Researcher: The target is a Knr4/Smi1-like domain-containing protein from Bacillota, and the binder is a nanobody.

Target sequence: MELLTIDQIISIIEEETLGIDSEIREGIVLNQTELPVSELDRLKKQLQIQDLDAIFRKYILAYNWGQVGFLSYQFGYEDGTSLTWLINRNLEYNDYSTLQKRGLIIIANGNPYTILLDCQFGAVYALDAEMTYDEKIWLAPDFLVFVRAMGTTQSAVWKGCESDFIHLMTRIGHASSLIFWQSLVGVYD

Starting nanobody: QVQLQESGGGLVQAGGSLRLSCAASGRTFNIGIMGWFRQAPGKEREFVAAVRMINGRTYYADSVKGRFTISRDNAKNTVFLQMNSLKPEDTAVYYCAGMRAFRYLRLSESWDYWGKGTQVTVSS

Folding the sequences together gives this model.
Amino acid sequence: MELLTIDQIISIIEEETLGIDSEIREGIVLNQTELPVSELDRLKKQLQIQDLDAIFRKYILAYNWGQVGFLSYQFGYEDGTSLTWLINRNLEYNDYSTLQKRGLIIIANGNPYTILLDCQFGAVYALDAEMTYDEKIWLAPDFLVFVRAMGTTQSAVWKGCESDFIHLMTRIGHASSLIFWQSLVGVYD
Amino acid sequence: QVQLQESGGGLVQAGGSLRLSCAASGRTFNIGIMGWFRQAPGKEREFVAAVRMINGRTYYADSVKGRFTISRDNAKNTVFLQMNSLKPEDTAVYYCAGMRAFRYLRLSESWDYWGKGTQVTVSS
């Protein structure tokens, strides 16, 4: 097993949701879009970001993340025709000033983790309410690998291949990140 | 292991109301959707309502829309089914269910976790 590409993830979602009511599919299907570069300028200004990882810049503009999630994790909760959902999520966070000082942004939420991205270097982390920021769990080297891992996880649940997925993440990931992937599929040991 | 426990069933007169609860316990982090099915004697199990746990978005069968309301309390991993304007045809065993990945809501085979059920009886 290897990580799916975004195109493979999109194809699998379309195949697995064929015939499902349109209102249900709206929150599952990842649609290609072309957000303008000015949305990145607005994001950086509003969140006081100096540098933003190139991979994140490319992919956050290329798809509508506004109502999309994978399994129990969600990117946006509303219209994704702008990056307003991403700006608001961060500004509304209780500890936003600490995130800003550490060069981190929230990109997704779920149970039990908040998903953070390092603005400068693009690494993706999980943080729960009991952790300090130094205890955050590394998940992926960048946004693209994170999205591919999340989509591969969802495909594994659909196909009943959870154990093969956990073996993959053991091979390619950090040992510390396994608790996140195990909690996501419900397979322990 | 995930366990689902229903409560709040009982006997009620037509036109009355009941509120069902379902508490999820164990390793519940992978439950993306919770919902309710029902089964009347001699009939197939049918979808009633569901809620997406991360965002609160709700879905209803046509037969209950406008009369039933599903809601959640994520802090307690609990969902509720408020059933108003009850009719004798609502008489059934009501099952709580949980789903990891979003699939066909109406198909019981898509749901990963099931409660034992609670009886709702609506007298005429």

Modeller: Every structure and every ranking here is computed; no measured affinity backs any of them.

Researcher: Start with Y59Q, a single change in CDR2. What happens?

Modeller: The mutant ranks far lower than the starting design. In that design, the binder's Y59 lies against I24, on a helix of the target. With Q59 the model no longer settles on a trustworthy complex, so there are no new contacts to read. A likely reason is the loss of the aromatic ring, which suits greasy I24 better than a polar glutamine does. Y59 stays.

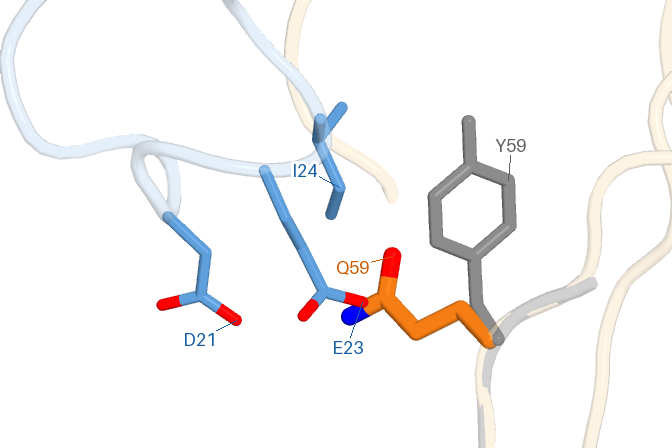
Y59Q laid onto the earlier design's pose, near target residues D21, E23 and I24; the old side chain is gray, the new one orange and the target's residues blue. In every panel, a dashed line is a polar contact in that particular model; the text counts only contacts that most of the models share.

Researcher: And R27K, in CDR1?

Modeller: Computed binding is essentially unchanged. R27 rests on the target's Y188, near the end of its chain, and K27 does the same. Both side chains are long and positively charged, which probably explains why the swap is neutral. The incumbent keeps R27.

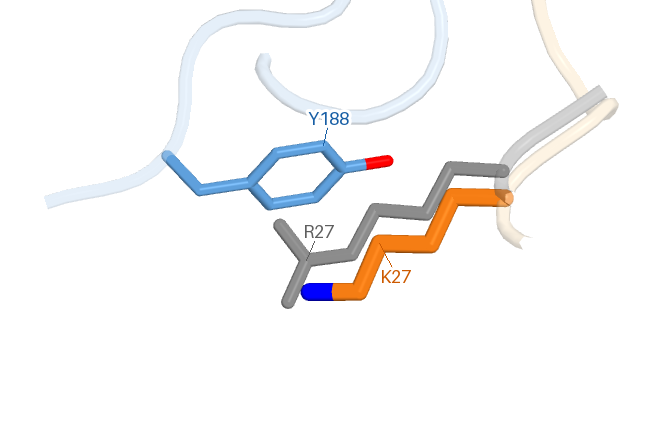
R27K beside target residue Y188.

Researcher: Next is a fourfold mutant, F29H/Y59L/F102R/R106W. It touches CDR1, CDR2 and CDR3 together.

Modeller: It is strongly disfavored by the calculation. In the incumbent, F29 sits against N111, P112 and S183 of the target, and its backbone hydrogen-bonds to S72. Y59 covers I24, F102 lies on I24 and I28, and R106 is only marginally near D21. None of this can be followed into the mutant, whose predicted complex is unreliable. F102R does put a charge where the target offers two isoleucines, a plausible source of trouble, but the four changes can't be separated. All are dropped.

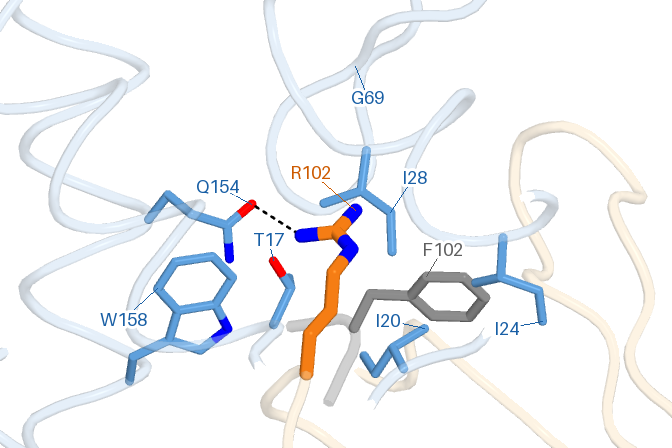
F102R, one of the four changes, with target residues T17, I20, I24, I28, G69, Q154 and W158.

Researcher: Another fourfold mutant: F29Y/R57K/Y59R/R103K. How does it compare?

Modeller: It is predicted to bind much more weakly than the incumbent. Beyond the F29 and Y59 contacts already described, R57 forms a salt bridge with the target's E26, and R103 packs against W158. The mutant gives no dependable pose to show what becomes of them. Y59 is replaced here too, and losing its ring may again matter, though this mutant alone can't assign the blame. The incumbent is still the starting design.

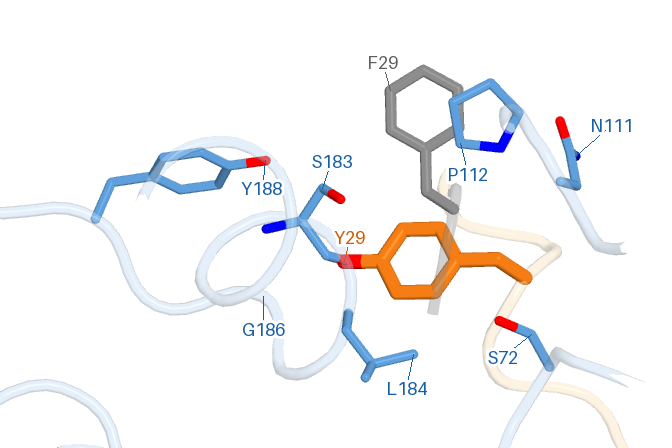
F29Y, one of the four changes, with target residues S72, N111, P112, S183, L184, G186 and Y188.

Researcher: Take Y104L by itself, in CDR3.

Modeller: Computed binding goes down sharply. Y104 reaches the target's L18 with a side-chain hydrogen bond to the backbone, and it also rests on I20. The model can't place the L104 version with any certainty. Leucine has no polar group to replace the tyrosine's hydroxyl, which may be part of the cost. Y104 is retained.

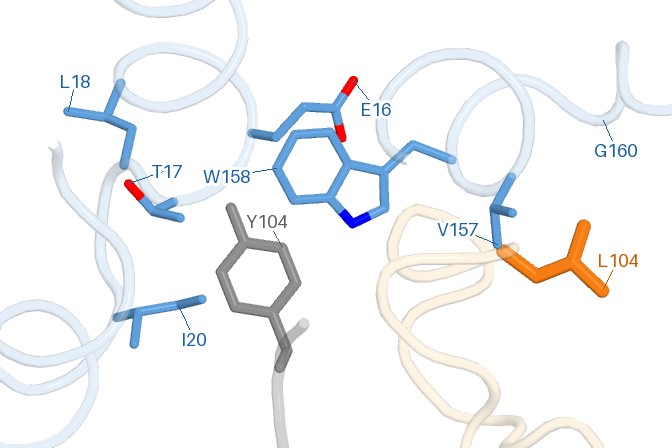
Y104L laid onto the earlier design's pose, with target residues E16, T17, L18, I20, V157, W158 and G160.

Researcher: Then does Y104T, which keeps a hydroxyl, do any better?

Modeller: No, it also ranks far lower than the incumbent. The same contacts with L18 and I20 are at stake, and again the predicted complex is too uncertain to interpret. Threonine is polar but much smaller than tyrosine, so a hydroxyl alone evidently doesn't rescue the position in the model. The contacts don't say more than that.

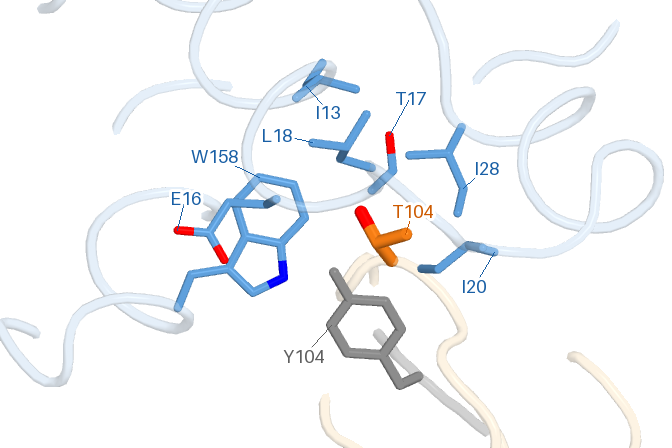
Y104T laid onto the earlier design's pose, with target residues I13, E16, T17, L18, I20, I28 and W158.

Researcher: What about R57K alone, in CDR2?

Modeller: The calculation scarcely separates it from the incumbent. R57's salt bridge with E26 gives way to a side-chain hydrogen bond from K57 to the backbone of E23, on the same stretch of the target. Lysine keeps the positive charge, which probably helps it find a substitute partner beside these acidic residues. R57K alone therefore doesn't account for the poor fourfold mutant that contained it. The incumbent keeps R57.

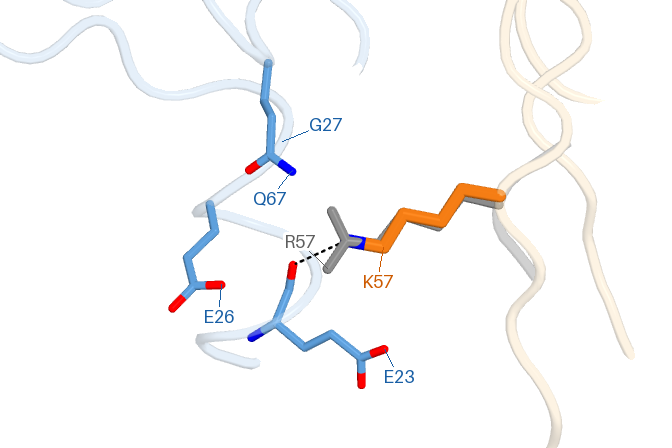
R57K with target residues E23, E26, G27 and Q67.

Researcher: R103L removes a charge from CDR3. What is the result?

Modeller: It ranks level with the incumbent. R103 lies on the target's W158; L103 still does, and it adds E16 and I20, while neighboring A101 loses its contact with V157. The leucine is greasy enough to sit on a tryptophan, so the arginine's charge seems unnecessary here. With no clear gain, R103 stays.

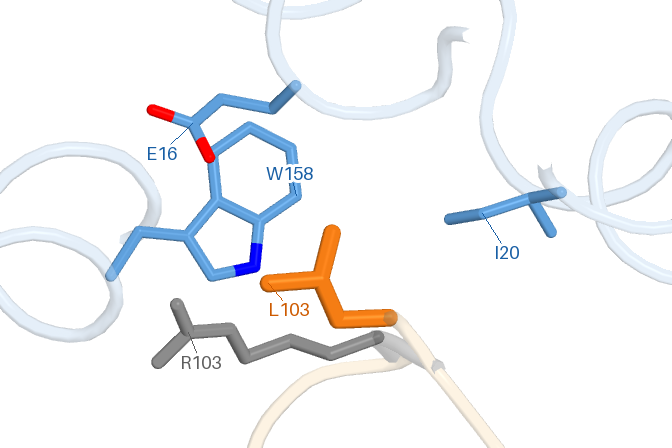
R103L with target residues E16, I20 and W158.

Researcher: G32A, in CDR1, adds a single methyl group. Does it register?

Modeller: Yes, it is favored by the calculation and becomes the incumbent. G32 has no lasting contact with the target, whereas A32 touches S72 in a loop. The small methyl probably fills a little space there without crowding. A32 is carried forward.

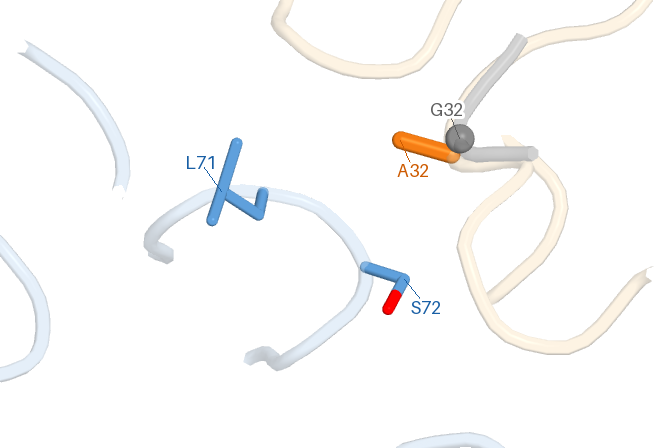
G32A with target residues L71 and S72.

Researcher: On that background, consider F29H/I54F.

Modeller: The pair is expected to leave affinity about where it was. H29 keeps the backbone hydrogen bond to S72 and the packing on N111 and P112. F54 stays on Q74, gains N109 and G110, and gives up the Y77 contact that I54 had. Histidine is also an aromatic ring, which may be why position 29 holds its contacts. Neither change is adopted.

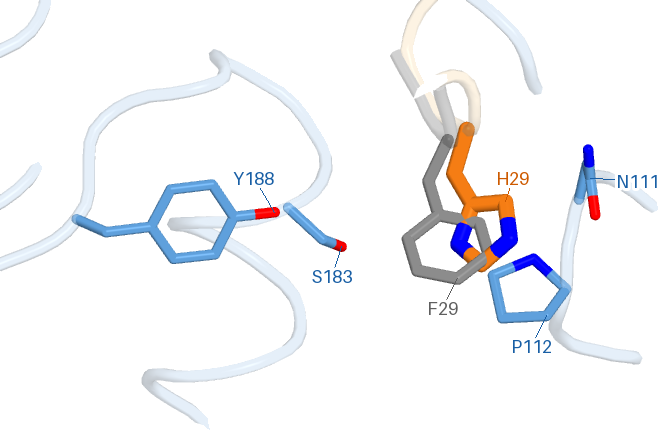
F29H, one of the two changes, with target residues N111, P112, S183 and Y188.

Researcher: Now R52E/N55H, both in CDR2.

Modeller: This mutant is heavily disfavored. R52 makes a side-chain hydrogen bond to the backbone of the target's G27, and N55 leans on Y77. The mutant's pose is too poorly defined to show either one. Turning a positive side chain negative close to E23 and E26 is a reasonable suspect, but N55H comes with it and can't be cleared. Both original residues remain.

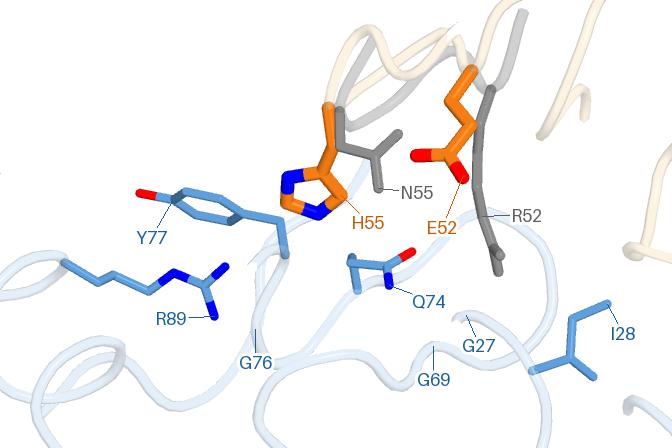
R52E and N55H with target residues G27, I28, G69, Q74, G76, Y77 and R89.

Researcher: I54Q/Y104N returns to position 104, this time with a partner. Where does it land?

Modeller: It ranks higher than the incumbent and replaces it. Q54 touches Q74, Y77, N109 and G110 and hydrogen-bonds to Y77, where I54 met only Q74 and Y77. N104 moves the other way: Y104's hydrogen bonds to the backbones of E16 and L18 disappear, leaving only I20. A polar glutamine suits that polar patch, so Q54 plausibly helps, but the two changes aren't tested apart. Losing Y104's contacts clearly isn't always ruinous in the model, which leaves the poor results for L104 and T104 not fully explained. Q54 and N104 go forward.

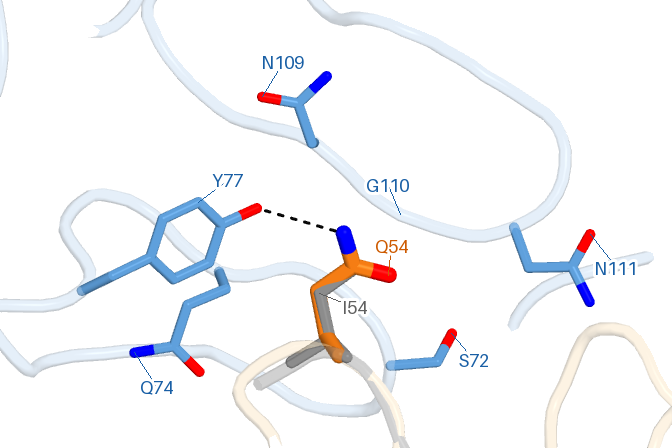
I54Q, one of the two changes, with target residues S72, Q74, Y77, N109, G110 and N111.

Researcher: Does R57H hold up on this incumbent?

Modeller: It is predicted to bind more tightly, and H57 is carried forward. The contacts don't explain why. R57 gives up its salt bridge with E26 and its hydrogen bond to Q67, while H57 is only marginally close to Y77. Elsewhere, F102 gains G27 but loses a backbone hydrogen bond to W158.

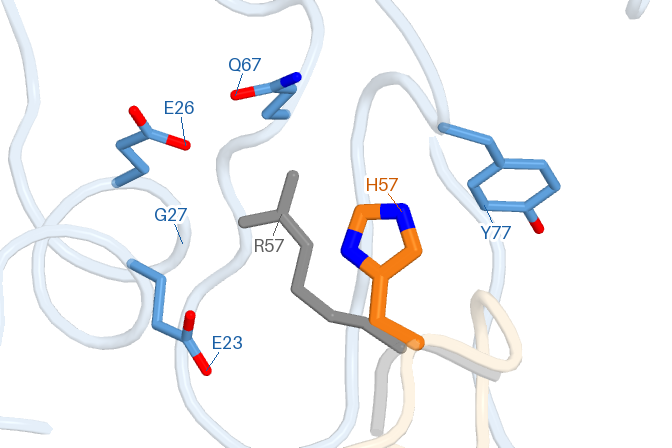
R57H with target residues E23, E26, G27, Q67 and Y77.

Researcher: Next is F29Y/N55G/H57K/N104D, spread over all three loops.

Modeller: Computed binding goes up again, and all four changes join the incumbent. Y29 keeps every contact F29 had: S72 through its backbone, plus N111, P112 and S183. G55 largely lets go of Q74 and Y77, K57 sits loosely near E23 and Q67, and D104 stays on I20. Little is visibly gained, so the contacts leave the improvement unexplained, and no single change can claim it.

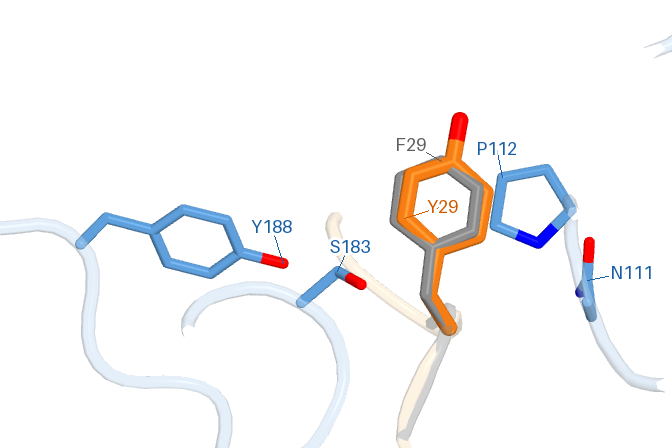
F29Y, one of the four changes, with target residues N111, P112, S183 and Y188.

Researcher: And I31L, in CDR1?

Modeller: The calculation sees no real difference. Both I31 and L31 are only loosely near S72, and the two side chains are alike in size and greasiness, so a neutral result is unsurprising. I31 stays.

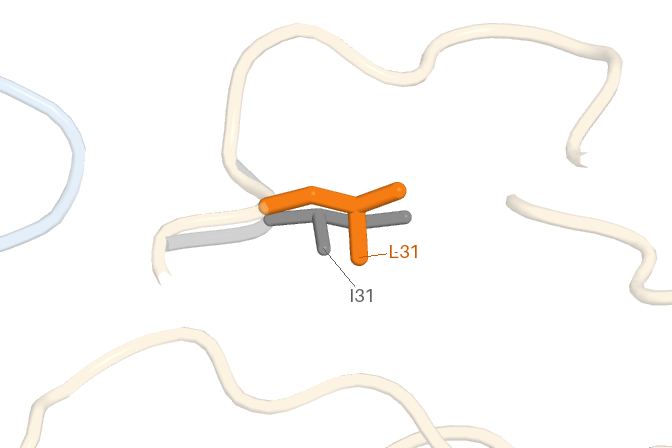
I31L, with no target residue close enough to be drawn.

Researcher: Which design stands as the overall best, and what does it carry?

Modeller: The incumbent from the F29Y/N55G/H57K/N104D mutant. Relative to the start it carries F29Y, G32A, I54Q, N55G, R57K and Y104D, and it ranks far higher in the predictions.

Final nanobody: QVQLQESGGGLVQAGGSLRLSCAASGRTYNIAIMGWFRQAPGKEREFVAAVRMQGGKTYYADSVKGRFTISRDNAKNTVFLQMNSLKPEDTAVYYCAGMRAFRDLRLSESWDYWGKGTQVTVSS

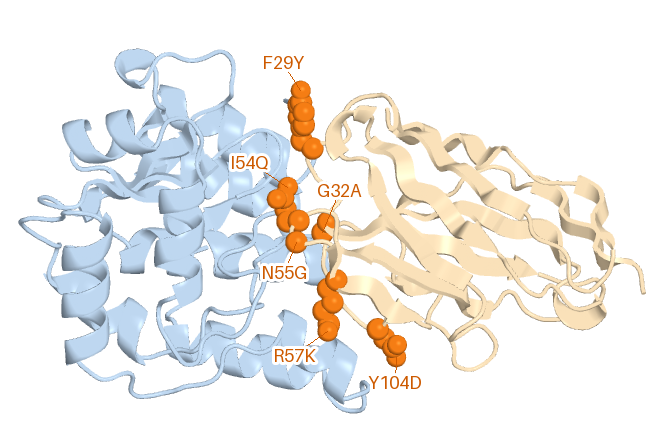
The whole final complex, target pale blue and nanobody pale orange, with the side chains that differ from the start as orange spheres.

Researcher: So what does this target want from a binder?

Modeller: The predictions favor an aromatic side chain at 59, against E23 and I24. Glutamine fails there alone, and leucine and arginine appear only in failing combinations. Position 29 also looks suited to an aromatic ring beside N111 and P112: tyrosine is in the best design, and histidine can be neutral.

At 54, a polar glutamine fits the patch of Q74, Y77, N109 and G110, though its benefit is never isolated. A small alanine at 32 is the clearest single gain. Position 57 is forgiving, and its salt bridge with E26 is dispensable in the model.

Keep R52, which bonds to the backbones of G27 and Q67; reversing its charge is risky, with the doubt that N55H came along. Keep F102 on I24, G27 and I28, since a charge there appears only in a failing combination. At 103, arginine or leucine can cover W158.

Position 104 needs the most caution: leucine and threonine fail alone, while asparagine and aspartate appear only in favored combinations. R100, which pairs with E162 and V157, and L105, on I24, look important in the final model, but no change tests them.